# Fitting a minibinder to nucleoside 2-deoxyribosyltransferase

How does a small protein cover a greasy surface that has charges set in and around it? That is the problem posed by our target, a nucleoside 2-deoxyribosyltransferase from Roseobacteraceae. Its helices present leucines and phenylalanines beside acids and bases, and any polar group that a binder strips of water needs a new partner.

Here is the target: MKYYVSGALQGSDNLKEARAVYERAGKAIQTAGAMAYVPHTNTDPETNVSLDSHSVFRTDLDEIKKADALVVFLNEPSLGVGAEIAIALSMGKQLLPVVFSGKPYSRFVGGMLEAHGVSVQQYKTVSELEDIIAKHVSDHLAGDESQNLCNAV

And here is our starting binder, with 63 residues and three helices: RRRRRRRRQLEEALRLLAELLEYAGSDDYAREAPGMSRETIEREVRNVLAYAEALEEEAEEEQ

Predicted starting complex, target first:
């Protein structure tokens, strides 16, 4: 079971805070018993060499293909996140789109998700976000192999 | 047949990315991201194009 964590890495005034939230999401996934890929830990914008951009996106695409689900942050406008959503939906991946409570997000992205029957969840605190993620991971594991998971007590 | 579904999925992804690029040039995007600099927008468009290129390479490898 593997999750890809998608979120804006550029164009935000609070990039450091955003990256910290993505890392906490990754840890919540791991604590709940799944593997997590958090792109900025491999594709740090500070090492942004334009000649390597193709290799970075090839790596991220491979990770999306390997993932069973994506946690997708809609807090900031991001065409990169939009592209990852489009790819994931086309490949039939499960999506958990999240947004900070009351924050508006792209109507185009919202429409794309709605057309595929995917609901956006809101969170008011990082602890609530972590609980939402943990429940999603637990429900996913239980839905597939509930009999096998009974022996984990 | 053995890979027709995967090719269709890749083609659908490319179609959605093309729609995303049309949105990126629209008045709707400009209204939704009013504080985003021109340099940031151009970089975001290049990121979408990089995904499209990676998908096209994937489609070629699937043949």

Every structure and binding change here is computed, not measured, and reflects how a prediction model rates each interface. Each trial edits the best design so far, which we call the template. Edited residues always belong to the binder.

## Leu17→Gln and Thr40→Ser

We begin in helix 1, where Leu17 rests on target Ala83; Thr40, in helix 3, has no lasting partner. The predicted effect is neutral, and the template stays. Gln17 keeps the contact and adds a hydrogen bond to that alanine's backbone, which perhaps only repays the cost of taking an amide out of water.

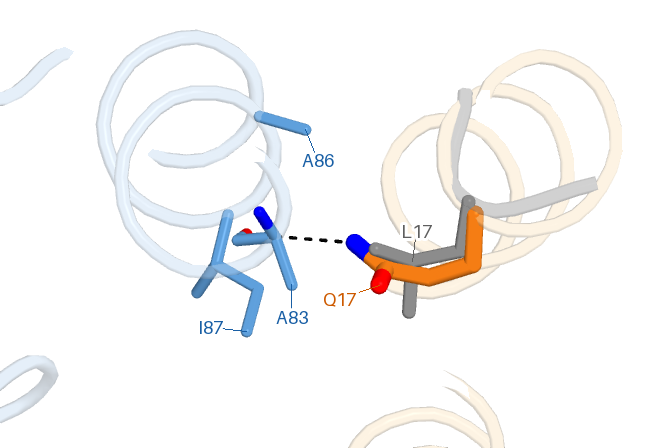
Leu17→Gln, with the old side chain gray, the new one orange, and target Ala83, Ala86 and Ile87 blue. These views use one predicted model apiece and draw its polar contacts as dashes; the text follows the consensus of the predictions, so the two can differ.

## Leu20→Ala, Glu32→Lys and Arg43→Phe

Leu20, in helix 1, nestles among target Leu79, Gly82, Ala83 and Phe108. Glu32, in helix 2, bonds to target Ser106 and Arg107, and Arg43, in helix 3, to target Gln10. The variant comes out far behind in the prediction and is dropped. It cannot be placed reliably; lost nonpolar bulk and a charge reversal beside an arginine are both plausible causes.

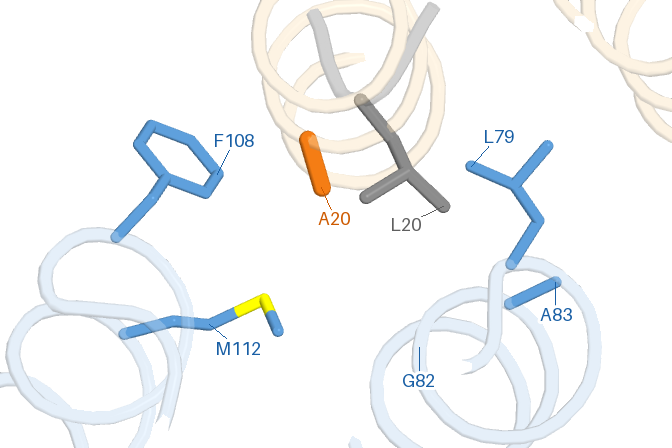
Leu20→Ala among target Leu79, Gly82, Ala83 and Phe108.

## Asp27→Glu, Ala33→Leu and Tyr51→Arg

In helix 2, Asp27 has no regular contact and Ala33 touches target Pro77. Tyr51, in helix 3, lies against target Phe57, Asp60, Leu61, Ala83 and Ile87 and hydrogen-bonds to target Glu84. These edits are predicted to destabilize the complex greatly, so we discard them. No dependable arrangement emerges. Arginine probably suits the tyrosine's largely nonpolar pocket poorly, though the other edits may contribute.

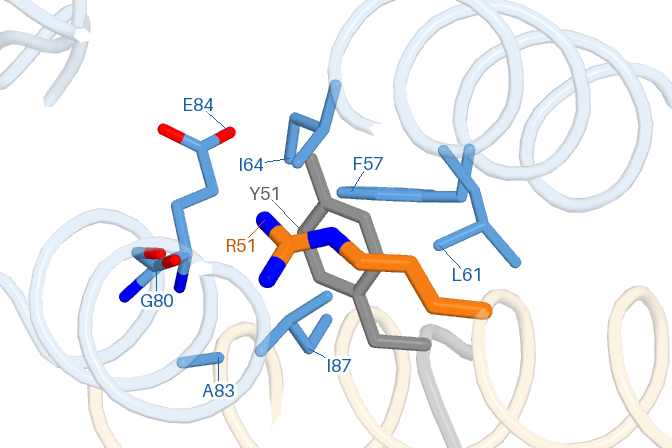
Tyr51→Arg, overlaid on the template's pose, with target Phe57, Leu61, Glu84 and Ile87.

## Leu10→Asn and Glu19→Gly

Along helix 1, Leu10 grazes target Met91 and Glu19 leans on target Phe108. By the score this is a tie, leaving the template unchanged. Asn10 loses its contact and Gly19 keeps only a trace, while binder Leu16 gains target Met112. Neither original side chain seems essential.

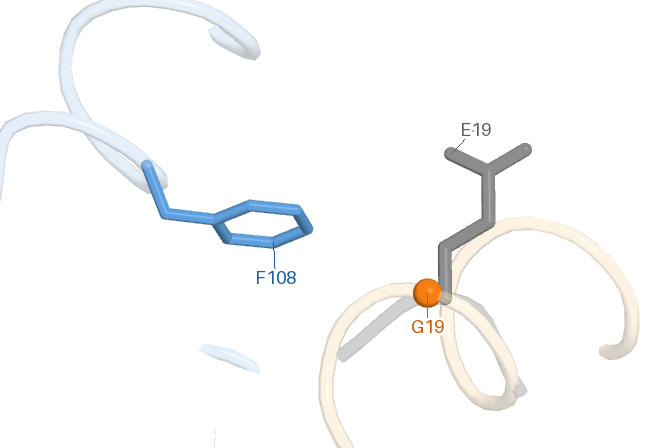
Glu19→Gly beside target Phe108.

## Leu16→Gly and Glu44→Arg

Leu16, in helix 1, covers target Ala86. Glu44, in helix 3, sits against target Ser78 and Leu79, accepting a hydrogen bond from the leucine's backbone. The predicted effect is strongly negative, and neither edit is kept. The binder's placement becomes uncertain. Glycine may loosen the helix, and arginine's side chain cannot accept that bond.

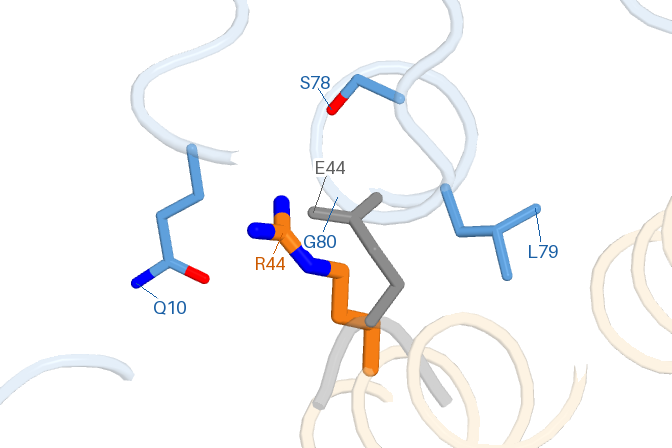
Glu44→Arg, overlaid on the template's pose, near target Ser78, Leu79 and Gly80.

## Glu19→Ala and Ala50→Ile

Glu19 leans on target Phe108, and Ala50, in helix 3, on target Phe57. This pair comes out ahead in the prediction and enters the template. Ala19 retains its contact, while Ile50 spreads across target Ser53, His54 and Phe57. Binder Leu16 and Val48 also gain packing. Extra buried surface is a likely reason, although we cannot divide the credit.

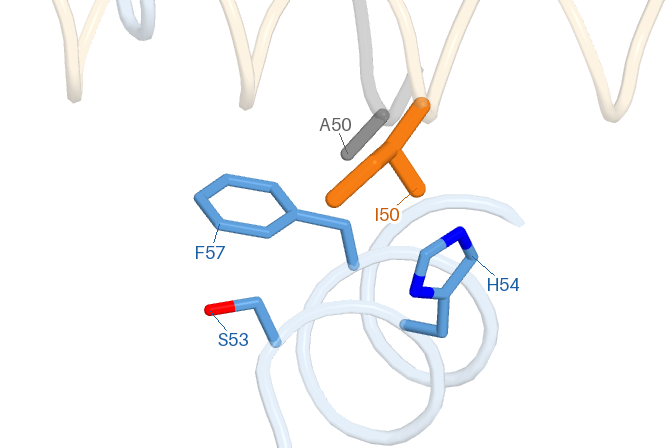
Ala50→Ile with target Ser53, His54 and Phe57.

## Asp28→Glu and Glu44→Gln

Asp28, in helix 2, has no settled partner, while Glu44 now hydrogen-bonds to target Ser78 and the backbone of target Leu79. The variant draws level in the prediction and is not adopted. Glu28 skims target Arg107 and Phe108. Gln44 loses the serine but preserves the backbone bond, suggesting that this position needs an acceptor more than a charge.

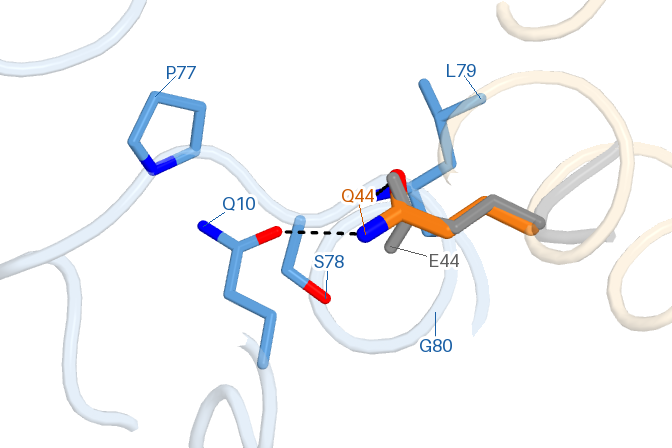
Glu44→Gln near target Ser78, Leu79 and Gly80.

## Glu12→Ser, Glu44→Gln and Ala54→Leu

Glu12, in helix 1, touches target Ser90; Glu44 holds target Ser78 and Leu79; and Ala54, in helix 3, meets target Arg58. The result is superior by the score, and all three edits are carried forward. Ser12 hydrogen-bonds to target Ser90, Gln44 keeps the backbone bond, and Leu54 spans target Phe57, Arg58 and Leu61. Since Gln44 just appeared in a tie, the other two are likelier sources of the gain.

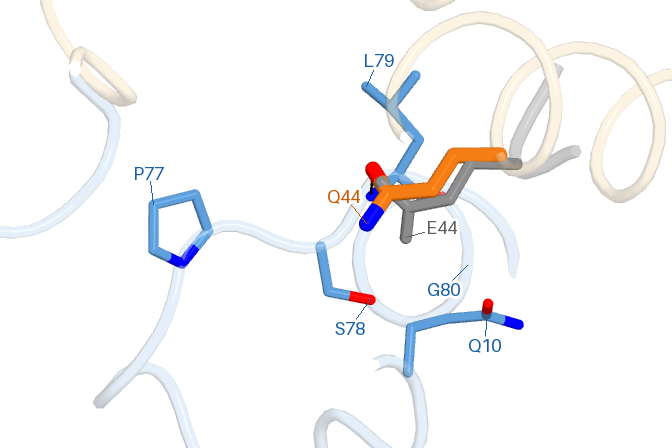
Glu44→Gln with target Gln10, Pro77, Ser78 and Leu79.

## Tyr23→Pro, Glu53→Asn and Leu55→Phe

Tyr23, in helix 1, contacts target Leu79 and Phe108 and bonds to target Ser106. In helix 3, Glu53 brushes target His54, and Leu55 lies on target Leu61 and Ile87. The variant is far inferior by the score and is set aside. With no trustworthy structure, we can only suspect that proline disrupts the helix or that phenylalanine crowds its neighbours.

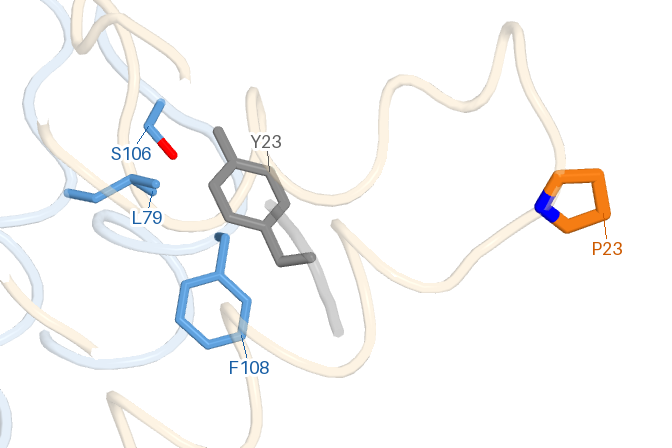
Tyr23→Pro, overlaid on the template's pose, with target Leu79, Ser106 and Phe108.

## Tyr23→His and Glu58→Leu

Tyr23 again starts against target Leu79, Ser106 and Phe108, while Glu58, in helix 3, forms a salt bridge with target Lys65. Predicted stability is about the same, so the template stands. His23 retains only the phenylalanine, and Leu58 replaces the bridge with packing. Apparently both the tyrosine's hydrogen bond and that ion pair are dispensable.

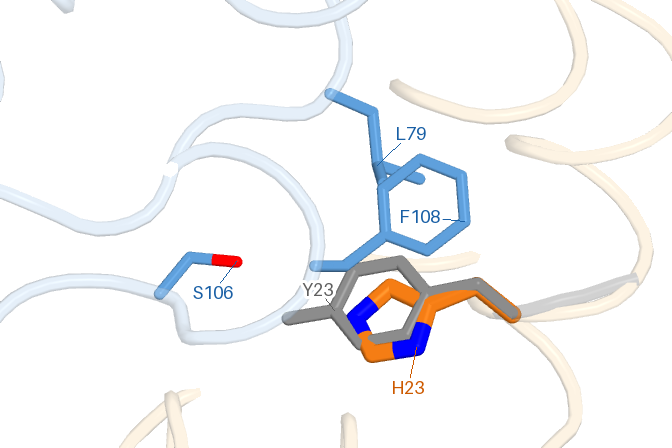
Tyr23→His beside target Leu79, Ser106 and Phe108.

## Leu10→Met, Leu20→Phe and Ile50→Phe

Leu10 grazes target Met91, Leu20 fills the hollow between target Leu79 and Phe108, and Ile50 covers target His54 and Phe57. In the prediction this set falls far behind, and we leave it. Met10 makes only glancing contacts, Phe20 keeps the leucine's partners, and Phe50 meets target Ser53 and Phe57. Binder Ser12, Ala19 and Tyr23 all lose contacts, as if the larger ring at position 20 were displacing helix 1.

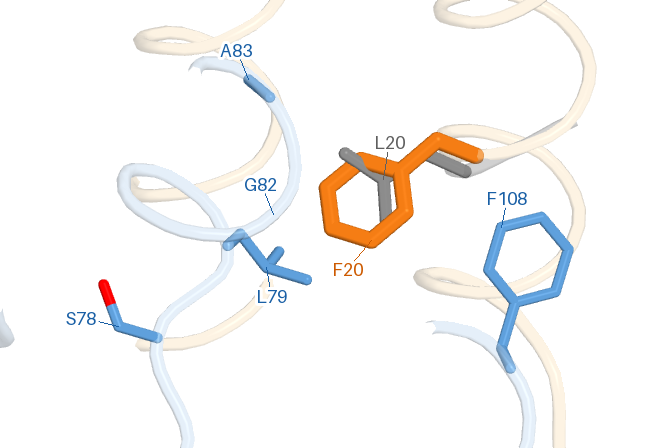
Leu20→Phe among target Leu79, Gly82, Ala83 and Phe108.

## Leu20→Val, Arg31→Asn and Leu54→Ile

Leu20 occupies that same hollow, Arg31 in helix 2 has no stable contact, and Leu54 spans target Phe57, Arg58 and Leu61. Here the predicted effect is large and negative, and the template holds. Val20 reaches only target Phe108, and Ile54 loses target Phe57. Side chains that branch close to the backbone probably lack leucine's reach at these sites.

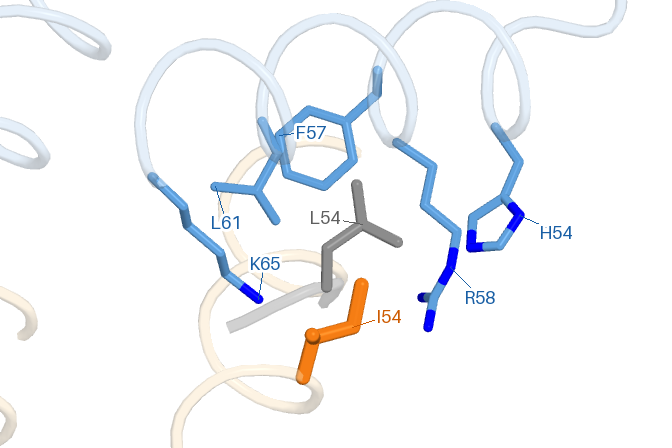
Leu54→Ile with target Phe57, Arg58 and Leu61.

## Leu10→Arg, Pro34→Ser and Val45→Lys

Leu10 lightly touches target Met91, as Val45 in helix 3 does target Leu79. Pro34, in a loop, has no lasting partner. Together the edits are predicted to stabilize the complex, giving us a new template. Of the new residues, only Lys45 even brushes the target. Elsewhere, binder Asp28 gains a salt bridge with target Arg107, while binder Tyr23 and Ala33 lose contacts. Helix 2 may have shifted, but the contacts do not clearly explain the gain.

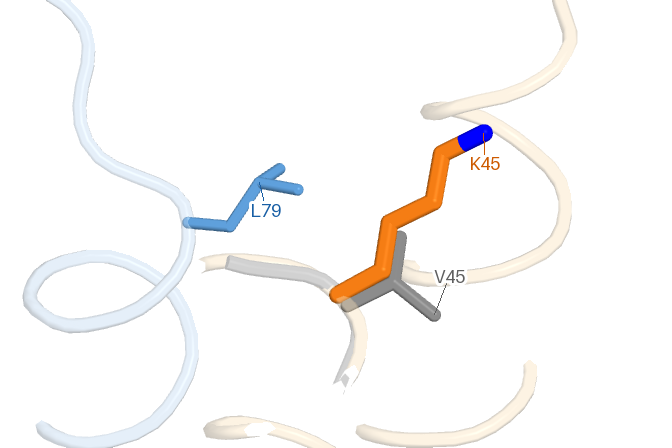
Val45→Lys near target Leu79.

## Ala33→Leu, Gly35→Ser and Ala52→Ile

Ala33 in helix 2, Gly35 in the loop and Ala52 in helix 3 now have no consistent target contacts. The variant is inferior by the score and goes no further. Leu33 reaches target Pro77, and binder Leu17 gains target Ile87, so the contacts leave this loss unexplained.

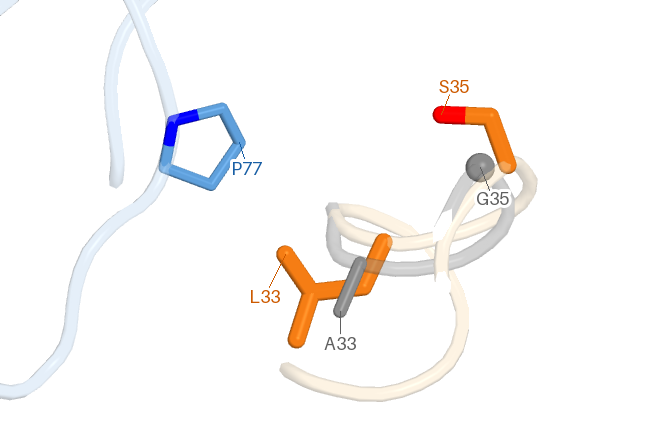
Ala33→Leu and Gly35→Ser with target Pro77.

## Ala30→Arg, Ala33→Leu and Glu61→Ala

Ala30 and Ala33 in helix 2 have no firm hold on the target, nor does Glu61 in helix 3. The predicted effect is negative, and we keep the template. Again Leu33 reaches target Pro77. Its recurrence in losing variants hints that bulk here is unwelcome, though it has not been tested alone.

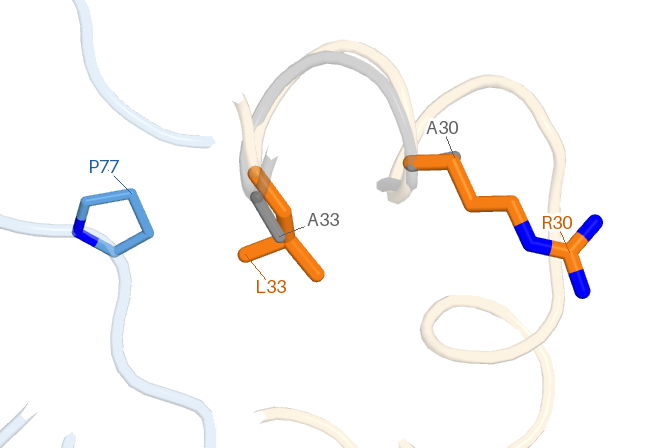
Ala33→Leu and Ala30→Arg with target Pro77.

## Leu20→Ile, Asp28→Asn and Leu55→Met

Leu20 sits between target Leu79 and Phe108, Asp28 pairs with target Arg107, and Leu55 rests on target Leu61. This combination comes out behind in the prediction and is dropped. Met55 keeps its contact, but Ile20 loses target Leu79, and neutral Asn28 gives up the salt bridge. Either loss could be responsible.

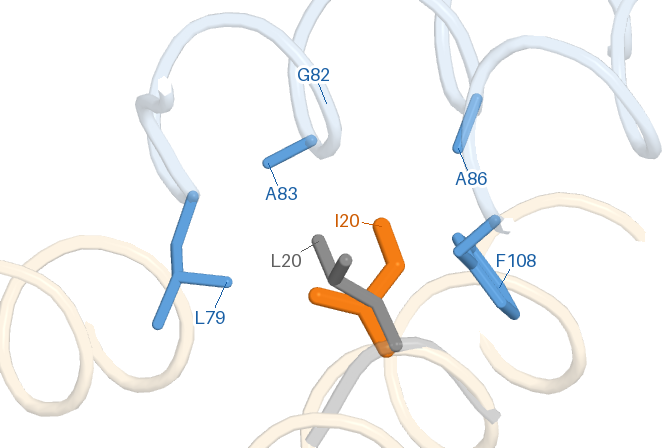
Leu20→Ile among target Leu79, Gly82, Ala83 and Phe108.

## Met36→Leu, Arg46→Asp and Ala52→Ile

Met36, in the loop, lies on target Pro77; Arg46 and Ala52, in helix 3, lack regular partners. The prediction hardly moves, and the template remains. Leu36 keeps the proline and adds target Gly11, suggesting that either nonpolar side chain serves here.

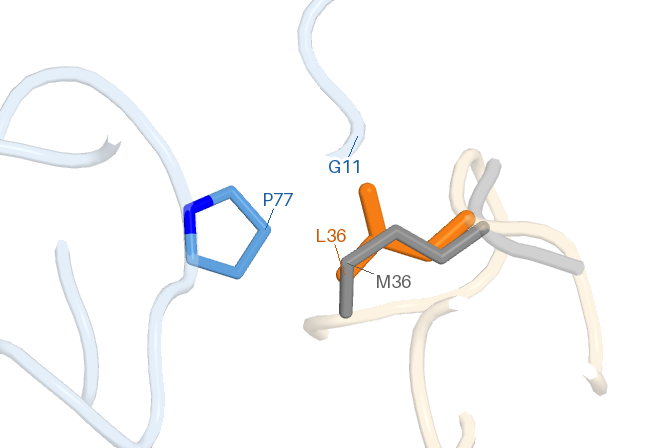
Met36→Leu beside target Gly11 and Pro77.

## Ala13→Pro, Asp28→Leu and Glu32→Arg

Ala13, in helix 1, touches target Ile87 and bonds through its backbone to target Ser90. Asp28 pairs with target Arg107, while Glu32 bonds to that arginine's backbone and to target Ser106. The edits are predicted to destabilize the complex severely and are discarded. All those bonds disappear: Pro13 merely touches target Ser90, Leu28 has no partner, and Arg32 lies on target Tyr105 and Ser106. Binder Gln9 also lets go. Proline may distort helix 1, while helix 2 loses the acids that complement the arginine.

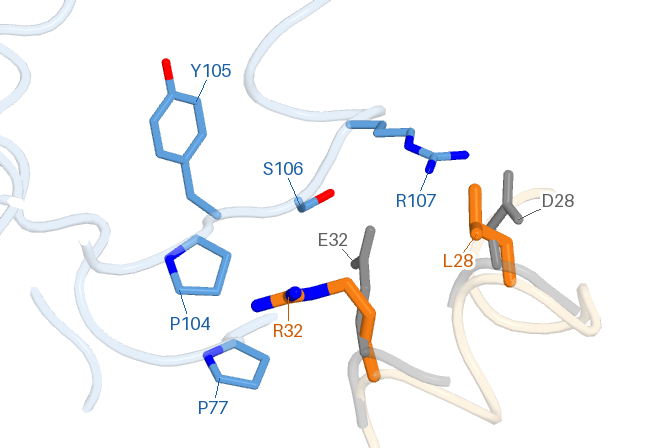
Glu32→Arg and Asp28→Leu near target Tyr105, Ser106 and Arg107.

## The edits carried forward

The best design combines Leu10→Arg, Glu12→Ser, Glu19→Ala, Pro34→Ser, Glu44→Gln, Val45→Lys, Ala50→Ile and Ala54→Leu. It comes out far ahead of the start in the prediction, with a confidently modelled interface.

Here is its sequence: RRRRRRRRQRESALRLLAALLEYAGSDDYAREASGMSRETIERQKRNVLIYAELLEEEAEEEQ

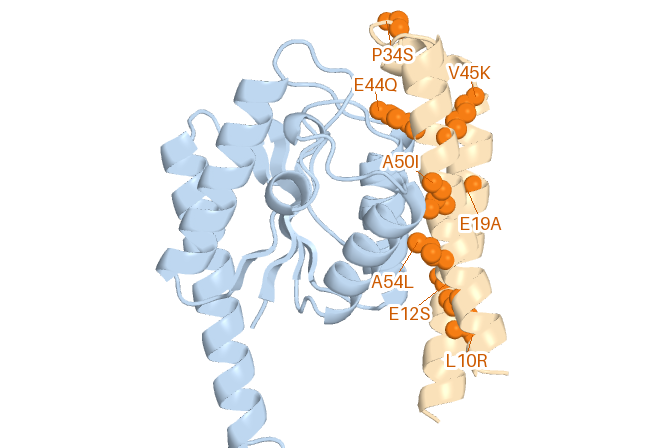
The final complex, with the target pale blue, the binder pale orange, and side chains that differ from the start as orange spheres.

So what does this target want? The predictions favor a closely fitted nonpolar core. Binder position 20 appears to need leucine against target Leu79 and Phe108, since every variant with a smaller, larger or differently branched residue there falls behind. Binder Tyr51 supplies a ring for packing and a hydroxyl for target Glu84, while Ile50 and Leu54 add aliphatic cover over target Phe57.

Around that core, the predictions favor a hydrogen-bond acceptor at binder position 44 for the backbone of target Leu79, acids at binder positions 28 and 32 facing target Ser106 and Arg107, and small residues at binder positions 12 and 13 beside target Ser90. Because the edits come in groups, these preferences remain inferences. With that caution, the predictions argue against proline in helix 1, glycine at binder position 16, leucine at 33, and positive charges at 32, 44 or 51.